Edits to a minibinder against a bacterial fimbria/pilus periplasmic chaperone

Target chaperone: MIQAWQGHYTRRVVMGILQALKKHIIFSCLFLITVPLFTQAGGIVADGTRIVYPSGARQKNITVRNTDDKTTYLVQSWAEDAQGNKTKDFISTPPLFTSAPGNENILRLTRTGGNIPADRESLYYFTVKGIPSVDKNQLEGRNALVIAAATRMKMFVRPPGLMPAPDIAPDQLRFRRENRHLVVTNPTPYYLTLTTIRAGSQTLDGMMVPPKGTASVLLPTGASGDITFSTINDYGAITAPRQAVFH

Starting binder: SREEDFQEVKEFIERGSDIEELIDRASREFGMQRDEARAFVEAVLNSENFDEGLQKLIEVMEKKGFRSENAKEDLRGAFEAFLELVRRLQ

Co-folded model of the target and the binder:
Amino acid sequence: MIQAWQGHYTRRVVMGILQALKKHIIFSCLFLITVPLFTQAGGIVADGTRIVYPSGARQKNITVRNTDDKTTYLVQSWAEDAQGNKTKDFISTPPLFTSAPGNENILRLTRTGGNIPADRESLYYFTVKGIPSVDKNQLEGRNALVIAAATRMKMFVRPPGLMPAPDIAPDQLRFRRENRHLVVTNPTPYYLTLTTIRAGSQTLDGMMVPPKGTASVLLPTGASGDITFSTINDYGAITAPRQAVFH
Amino acid sequence: SREEDFQEVKEFIERGSDIEELIDRASREFGMQRDEARAFVEAVLNSENFDEGLQKLIEVMEKKGFRSENAKEDLRGAFEAFLELVRRLQ
């Protein structure tokens, strides 16, 4: 049985409470969205999703964690060139290690070769691969496949003194429509990774635009109006949306 | 090549008089766990070529429970990196 209330007074208080709860729910959802991915998978996780290696640095340290609470992993890591081939231009130490449950290990990544231009970034990849130790009892009577998981990160080798500053470099991107594609020109010396590219209500595929180069993505049928985009910065964060500048 | 690197490193290790000091050095300078450094050093010393050494490493790791359909490919890269690290000690 609903009791009679002073309706306008009660409605205002209830609406205020509901709006406050909505605000708290939004913060909770944002907090859940920002929770590190390591909570989703047991296993070997590297800190960060990309590496910026200053070309003059003696070494770059990468932390690798075993997020599993029961499994020991055999971990190896290596560098690849921009074509995905293993390279000796960078060496990771130790080249192999055992990581017990909950352990953290520091990899030292050292440049040992390569032709690194002074006027732009060079692209490499860094891969970390974990092989789980499997109890013999768990293999008996089972048709089980032991799969090693690998994580591959972009590594940007950055010479000193590049202009503009990395955080404002996306402002120099220029867009054009060409046939059924959105073409992006990057005059900066950085690799720029675009994500959350929106044309009206439609979201386009992401892309990485090489320094002093171009890249393109398919423009969906019916896409019209202004285009916005975000980038992924040096820390792996998605930046605030920008309006695309056409020309 | 990987085989040339293997033979160069094998000769370097054989000229040394103390395998335990090389294992200690690999642990300090390459950050390797001591048992793993020993396994790699012994794989070089007790093998005629790269592929034989790699097979010994595979067997050692399988005894520790590290089995994979791609075990040879997985360990080849680590062995190559180890050989390069030792070559740099010269």
């Amino acid at each position: 049985m609903i009791q009679a209330w002073q309706g306008h007074y009660t409605r205002r208080v209830v609406m205020g409470i509901l709006q406050a709860l909505k605000k708290h729910i939004i913060f909770s959802c944002l907090f859940l969205i920002t929770v590190p991915l390591f909570t989703q998978a047991g296993g070997i996780v590297a800190d960060g999703t990309r590496i910026v290696y200053p070309s003059g640095a003696r070494q770059k340290n990468i932390t690798v964690r075993n997020t599993d609470d029961k499994t020991t992993y055999l971990v190896q890591s290596w560098a690849e060139d921009a074509q995905g081939n293993k390279t000796k231009d960078f060496i990771s130490t130790p080249p192999l290690f055992t990581s017990a449950p909950g352990n953290e290990n520091i990899l030292r990544l050292t440049r040992t070769g390569g032709n690194i231009p002074a006027d732009r970034e060079s692209l490499y990849y860094f891969t970390v691969k974990g092989i789980p130790s499997v109890d013999k009892n768990q293999l008996e009577g089972r048709n089980a496949l032991v799969i090693a998981a690998a994580t591959r990160m972009k590594m940007f080798v950055r010479p000193p003194g590049l202009m503009p500053a990395p955080d404002i470099a996306p402002d120099q991107l220029r867009f054009r429509r060409e046939n059924r594609h959105l073409v992006v020109t990057n005059p900066t010396p950085y690799y720029l990774t675009l994500t959350t590219i929106r044309a009206g209500s439609q979201t386009l595929d992401g892309m990485m635009v090489p320094p002093k180069g171009t890249a393109s993505v398919l423009l969906p049928t019916g896409a019209s109006g202004d285009i916005t985009f975000s980038t992924i910065n040096d820390y792996g964060a998605i930046t605030a949306p920008r309006q695309a500048v056409f020309h | 090549s990987r085989e040339e690197d293997f033979q160069e490193v094998k000769e370097f290790i054989e000229r040394g008089s103390d395998i335990e000091e090389l294992i200690d050095r690999a642990s300090r300078e390459f950050g390797m766990q001591r048992d793993e450094a020993r396994a790699f050093v012994e794989a070089v010393l007790n093998s005629e070529n790269f592929d034989e050494g790699l097979q010994k490493l595979i067997e050692v790791m399988e005894k520790k429970g590290f089995r994979s359909e791609n075990a040879k490919e997985d360990l080849r890269g680590a062995f190559e990196a180890f050989l390069e690290l030792v070559r740099r000690l010269q």

Every structure here is predicted, and every verdict on binding is computed from those models rather than measured.

1. What follows from Asp74Ala in the starting binder, whose aspartate in helix 5 forms a salt bridge with target Lys129, lies against Ile131 and hydrogen-bonds through its backbone to Gln76? Prediction: The mutant comes out far ahead and becomes the parent, the design on which further edits are made. Ala74 keeps the backbone bond and rests against target Gln76, although binder Glu69 loses touch with target Leu145. Burying a carboxylate here may have cost more than the salt bridge repaid.

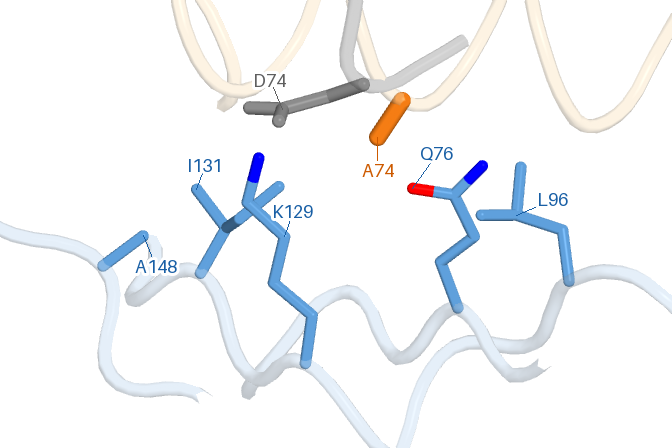
Asp74Ala near target Gln76, Lys129 and Ile131, with the old side chain gray, the new one orange and target residues blue. These views use one predicted model apiece and draw its polar contacts as dashes; only those that persist from model to model count as bonds in the text.

2. How does Gln33Leu fare, given that this loop glutamine hydrogen-bonds to the backbone of target Thr98? Prediction: The edit is neutral in silico, and the parent stays. Leucine only grazes Thr98, which suggests that the hydrogen bond contributes little.

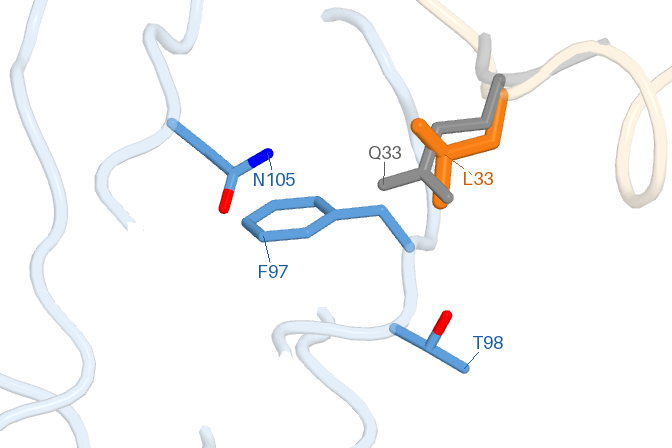
Gln33Leu beside target Phe97, Thr98 and Asn105.

3. Binder Met61 in helix 4 leans on target Leu74, while Gly77 in helix 5 hardly reaches target Gln76. What do Met61Phe and Gly77Ile do together? Prediction: They give a better predicted binder, and both are carried forward. Phe61 spans target Leu74, Leu96 and Thr98, while binder Phe40 loses its contact with Leu96. Ile77 merely brushes target Gln76 and Lys86. Fuller coverage of a nonpolar patch by the ring is a plausible reason, but neither edit is tested alone.

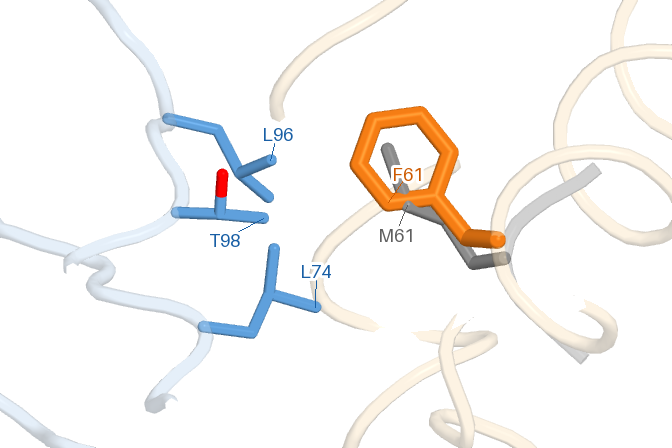
Met61Phe with target Leu74, Leu96 and Thr98.

4. What about Phe30Leu with Gly65Phe? Phe30 in helix 2 skims target Thr93 and Pro94, and the loop residue Gly65 shares a backbone hydrogen bond with target Val134. Prediction: The mutant underperforms in silico and is set aside. Leu30 stays at the fringe, while Phe65 keeps the bond and lies against target Val134 and Asp135. The added contacts do not explain the decline; the loop may need glycine's flexibility, or position 30 may prefer a ring.

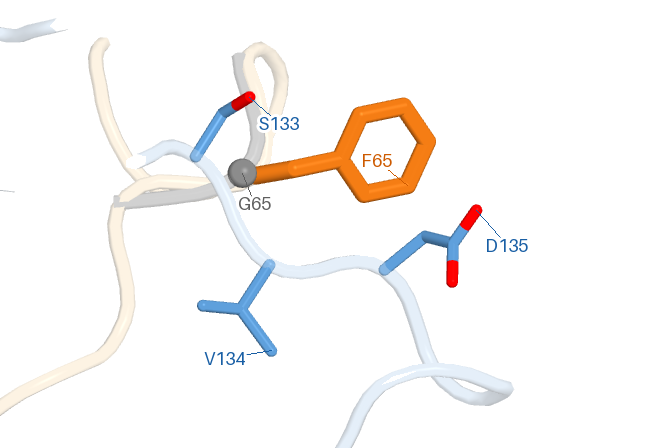
Gly65Phe alongside target Ser133, Val134 and Asp135.

5. What if the same Phe30, only just in reach of target Thr93 and Pro94, gains a hydroxyl through Phe30Tyr? Prediction: The edit is computed to be favorable and joins the parent. Tyr30 settles against Thr93, and binder Met32 gains contact with Pro94. Tyrosine probably suits this partly polar edge by offering an aromatic face with a tip that tolerates water.

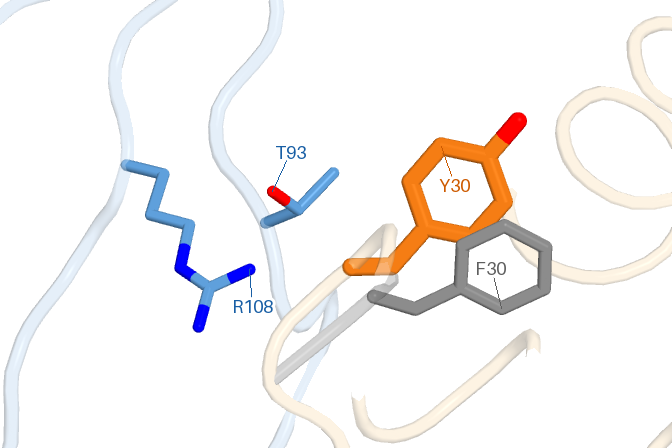
Phe30Tyr near target Thr93 and Arg108.

6. Binder Gln33 bonds to the backbone of target Thr98, and Asn70 in helix 5 bonds to that of target Val146 while touching Ile131. Where do Gln33Ser and Asn70Ala leave the design? Prediction: It falls behind the parent. Ser33 has no lasting contact, Ala70 retains only Ile131, and binder Leu75 parts from target Leu96. Since Gln33Leu gives up its bond harmlessly, losing the Asn70 amide is the likelier cause, though this is not isolated.

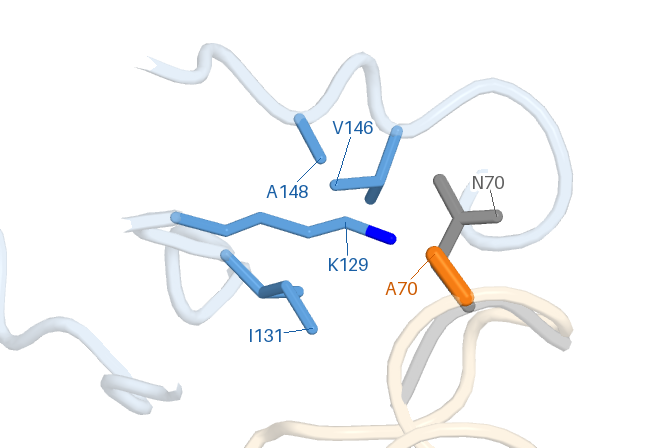
Asn70Ala among target Lys129, Ile131, Val146 and Ala148.

7. What does Gly65Ile do on its own, at the glycine whose backbone pairs with target Val134? Prediction: The mutant is a far poorer predicted binder and is dropped. Ile65 preserves the bond and touches target Ser133, but binder Glu36 loses target Phe97 and binder Ala78 loses target Pro95. A beta-branched residue restricts the backbone, so it may strain the loop and shift the binder's seating.

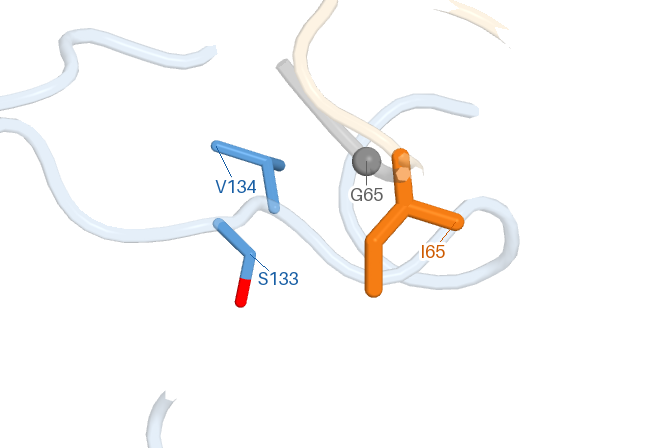
Gly65Ile next to target Ser133 and Val134.

8. In helix 5, Ala74 sits against target Gln76 and Leu75 against target Leu96. How do Ala74Leu and Leu75Val compare? Prediction: The pair is strongly deleterious in silico and is not kept. The model cannot place this binder reliably, so its contacts are unknown. Leucine may overfill the space at 74, valine may fall short at 75, or both.

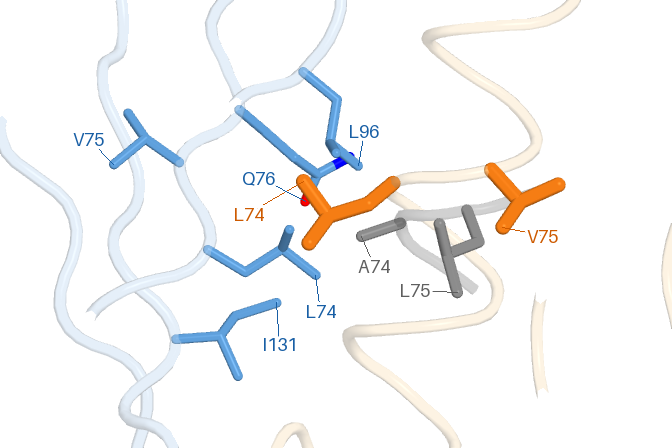
Ala74Leu and Leu75Val laid onto the parent's pose, near target Leu74, Gln76, Leu96 and Ile131.

9. Does side-chain shape matter in Leu85Ile, where the helix 5 leucine contacts target Thr93 and Pro95? Prediction: The edit is computed to be unfavorable, so leucine remains. Ile85 holds Pro95 but loses Thr93, although binder Lys64 gains a backbone hydrogen bond to target Ser133. Branching closer to the helix probably fits this surface less well.

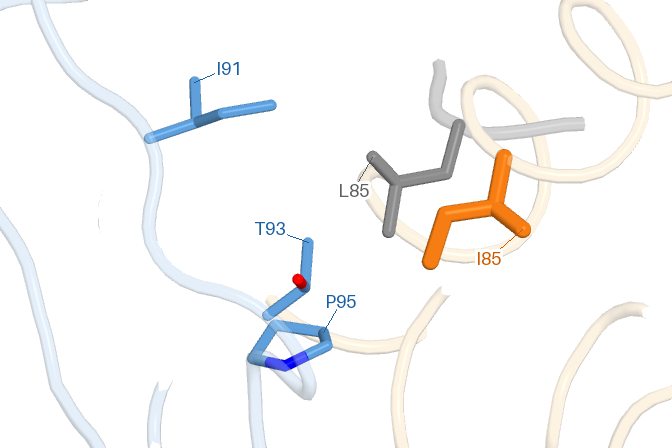
Leu85Ile with target Ile91, Thr93 and Pro95.

10. What comes of Phe66Leu with Arg67Trp? In this loop, Phe66 nestles among target Thr72, Tyr73, Leu74, Thr98, Pro132 and Ser133, while Arg67 bonds to the backbone of target Val134 and lies along Lys136. Prediction: The mutant is about level with the parent, which is retained. Leu66 reaches only Leu74 and Ser133, whereas Trp67 keeps the bond and spreads over target Val134, Lys136, Leu139, Ala144 and Val146. A gain at one position may offset a loss at the other.

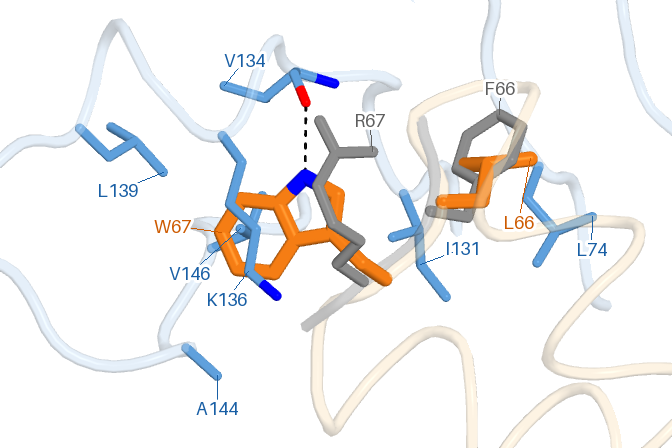
Phe66Leu and Arg67Trp with target Leu74, Val134, Lys136, Leu139, Ala144 and Val146.

11. Binder Gln33 and Arg67 hydrogen-bond to the target backbone at Thr98 and Val134, respectively. What is the effect of Gln33Glu plus Arg67Leu? Prediction: The mutant comes out far behind, and neither edit is kept. Glu33 makes no stable contact, Leu67 touches Val134 without bonding to it, and binder Ala78 loses target Pro95. Unlike arginine and tryptophan, leucine has no side-chain hydrogen-bond donor, which may matter, as may the new negative charge at 33.

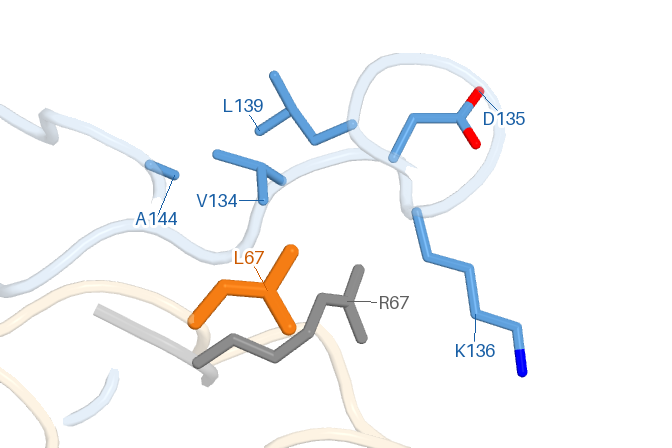
Arg67Leu near target Val134, Lys136 and Leu139.

12. What happens with Ser27Thr, at a helix 2 serine in faint contact with target Arg108? Prediction: Computed binding is essentially unchanged, and serine stays. Threonine is similarly remote from Arg108, so its extra methyl group seems to have nothing to engage.

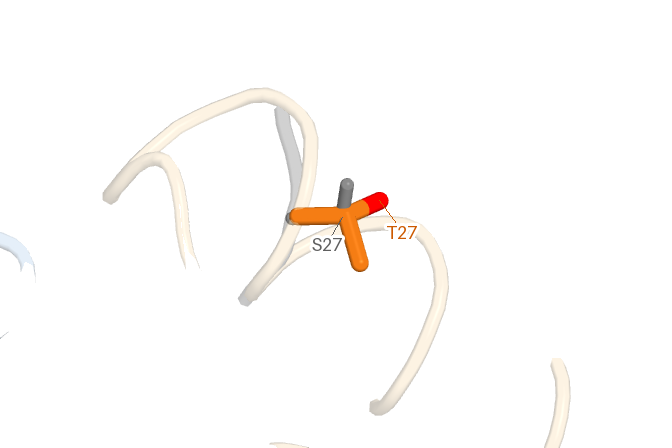
Ser27Thr, with no target residue close enough to be drawn.

13. How does the binder respond to Phe66His, which changes the ring lodged between the target's Thr72 to Leu74 stretch and Pro132? Prediction: It underperforms badly in silico, so phenylalanine is retained. His66 still meets target Thr72, Leu74, Thr98 and Ser133 but loses Tyr73 and Pro132, and binder Glu36 leaves target Phe97. A smaller, more polar ring probably fills the pocket poorly and is costlier to bury.

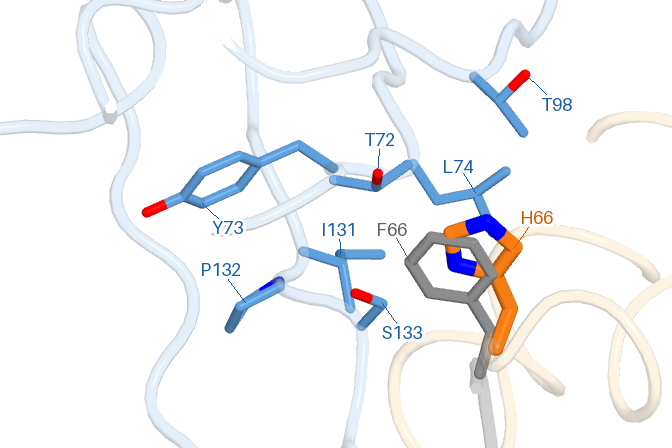
Phe66His among target Thr72, Tyr73, Leu74, Pro132 and Ser133.

14. And Phe66Trp in that same pocket, combined with Gln33Met at the glutamine bonded to target Thr98? Prediction: This is a much poorer predicted binder, and the parent stands. No trustworthy binding arrangement emerges from which to read contacts. Because position 33 accepts nonpolar leucine, an oversized ring at 66 is the more plausible cause.

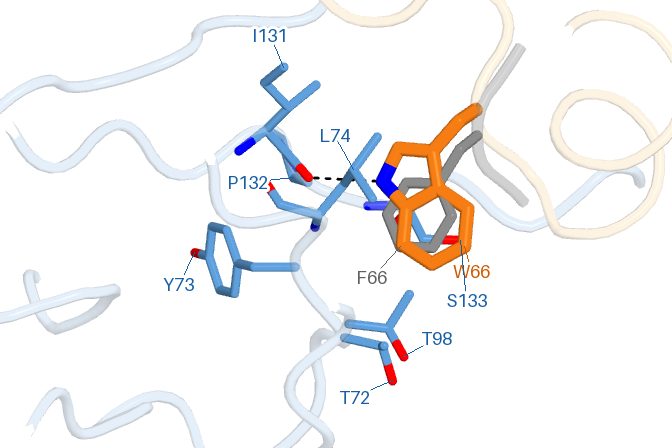
Phe66Trp with target Thr72, Tyr73, Leu74, Thr98 and Pro132.

15. Along helix 5, Ile77 lightly brushes target Gln76 and Lys86, and Ala81 rests on target Pro95. What do Ile77Asp and Ala81Ile bring? Prediction: The mutant outperforms the parent in silico and replaces it. Asp77 hydrogen-bonds to Gln76 and forms a salt bridge with Lys86, while Ile81 sets a larger side chain on Pro95. Binder Asn70 switches its hydrogen bond from target Val146 to Lys129, and binder Met32 and Phe61 lose target Pro94 and Leu96, respectively. Both edits appear to match their surroundings, one polar and one nonpolar, so the credit cannot be divided.

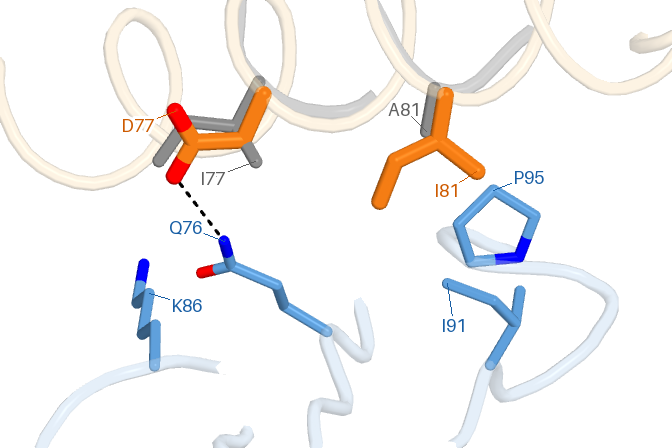
Ile77Asp and Ala81Ile with target Gln76, Lys86, Ile91 and Pro95.

16. What does a positive charge do in Gln33Lys, where glutamine bonds to the backbone of target Thr98? Prediction: The edit is computed to be neutral and is not adopted. Lys33 keeps that bond and adds one to the Thr98 side chain. Competition from water may leave such bonds with little net value.

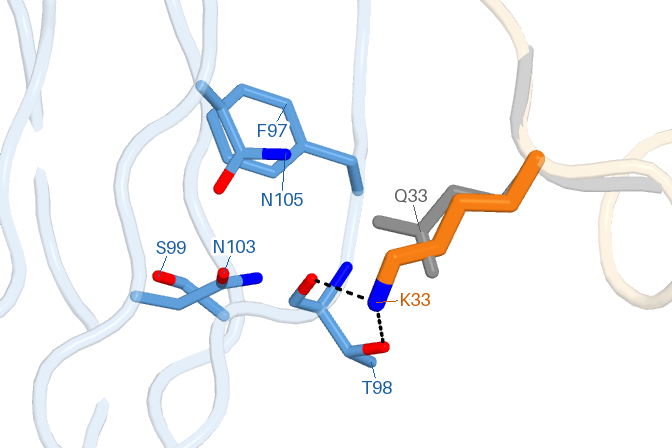
Gln33Lys near target Phe97, Thr98, Ser99 and Asn105.

17. How do Ser27Trp and Gln33Ile fare, replacing the serine that skirts target Arg108 and the glutamine bonded to target Thr98? Prediction: The mutant roughly ties with the parent, which stays. Trp27 scarcely reaches Arg108, Ile33 only grazes target Phe97 and Thr98, and binder Asn70 now also leans on target Lys129. Both edited positions seem too peripheral for these nonpolar side chains to help.

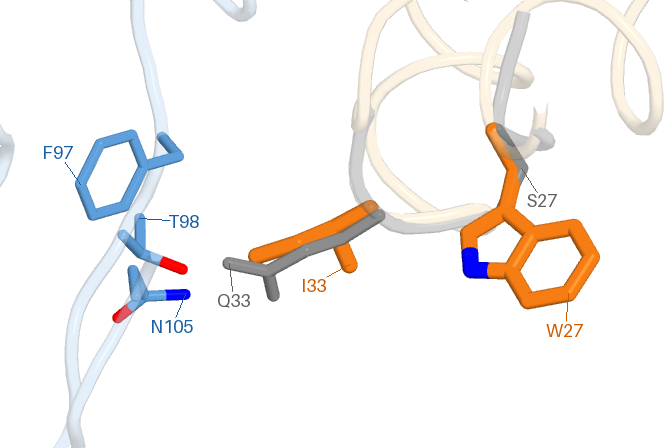
Gln33Ile and Ser27Trp, with target Phe97, Thr98 and Asn105.

18. What results from Glu36Trp with Gly65Thr? Glu36 in helix 3 lies against target Phe97 and Thr98, bonding to the latter's backbone and side chain, while Gly65 pairs with target Val134. Prediction: The combination is deleterious in silico and is discarded. Trp36 contacts target Leu74 and Leu96 and bonds to the Thr98 side chain, but no longer to its backbone. Thr65 touches target Ser133 and loses the Val134 bond. Either missing bond could contribute, as could a stiffer loop.

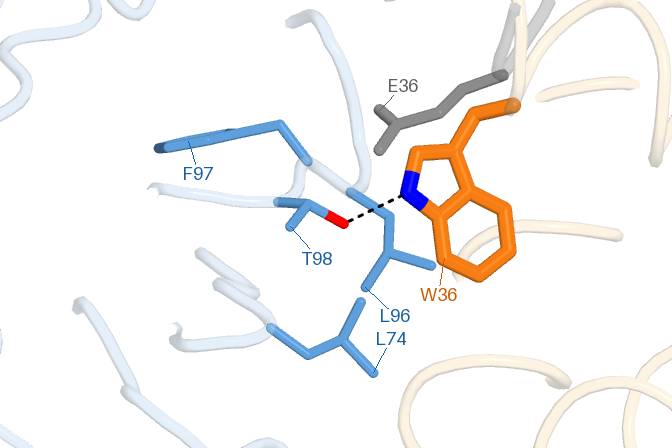
Glu36Trp beside target Leu74, Leu96, Phe97 and Thr98.

The best design overall is mutant 15, a far better predicted binder than the start, with a confidently modelled interface. Its net edits are Phe30Tyr, Met61Phe, Asp74Ala, Gly77Asp and Ala81Ile.

Final binder: SREEDFQEVKEFIERGSDIEELIDRASREYGMQRDEARAFVEAVLNSENFDEGLQKLIEVFEKKGFRSENAKEALRDAFEIFLELVRRLQ

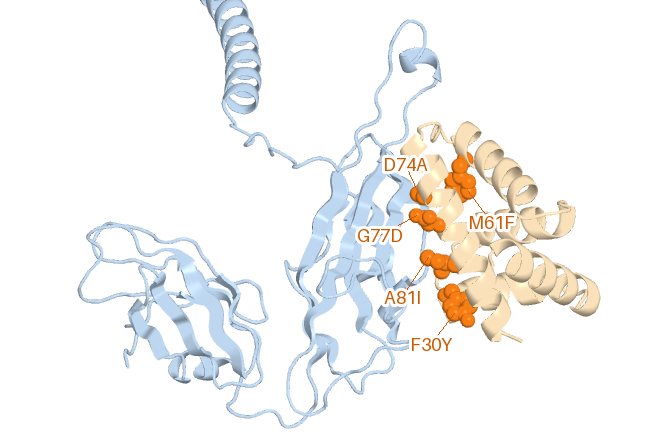
The whole final complex, with the target pale blue, the binder pale orange and side chains that differ from the start as orange spheres.

What does this target want from a binder? The predictions favor closely fitted nonpolar side chains over target Leu74, Pro95 and Leu96, supplied by binder Phe61, Phe66, Leu75, Ala78 and Ile81, with binder Tyr30 and Leu85 against target Thr93. Beside target Gln76, they favor small, uncharged alanine at binder position 74 and aspartate one turn away at 77, within reach of target Lys86. They also favor keeping the hydrogen-bonding groups of binder Glu36, Arg67 and Asn70, which meet target Thr98, Val134 and Lys129, respectively. The preferences at 36, 61, 67, 70, 75, 77 and 81 rest on paired edits and are less certain.

The predictions argue against replacing binder Gly65, since every mutant that does so falls behind. They also disfavor histidine at 66, aspartate at 74 and isoleucine at 85, and possibly tryptophan at 66 and leucine at 74. Binder positions 27 and 33 accept several substitutions but offer no predicted gain.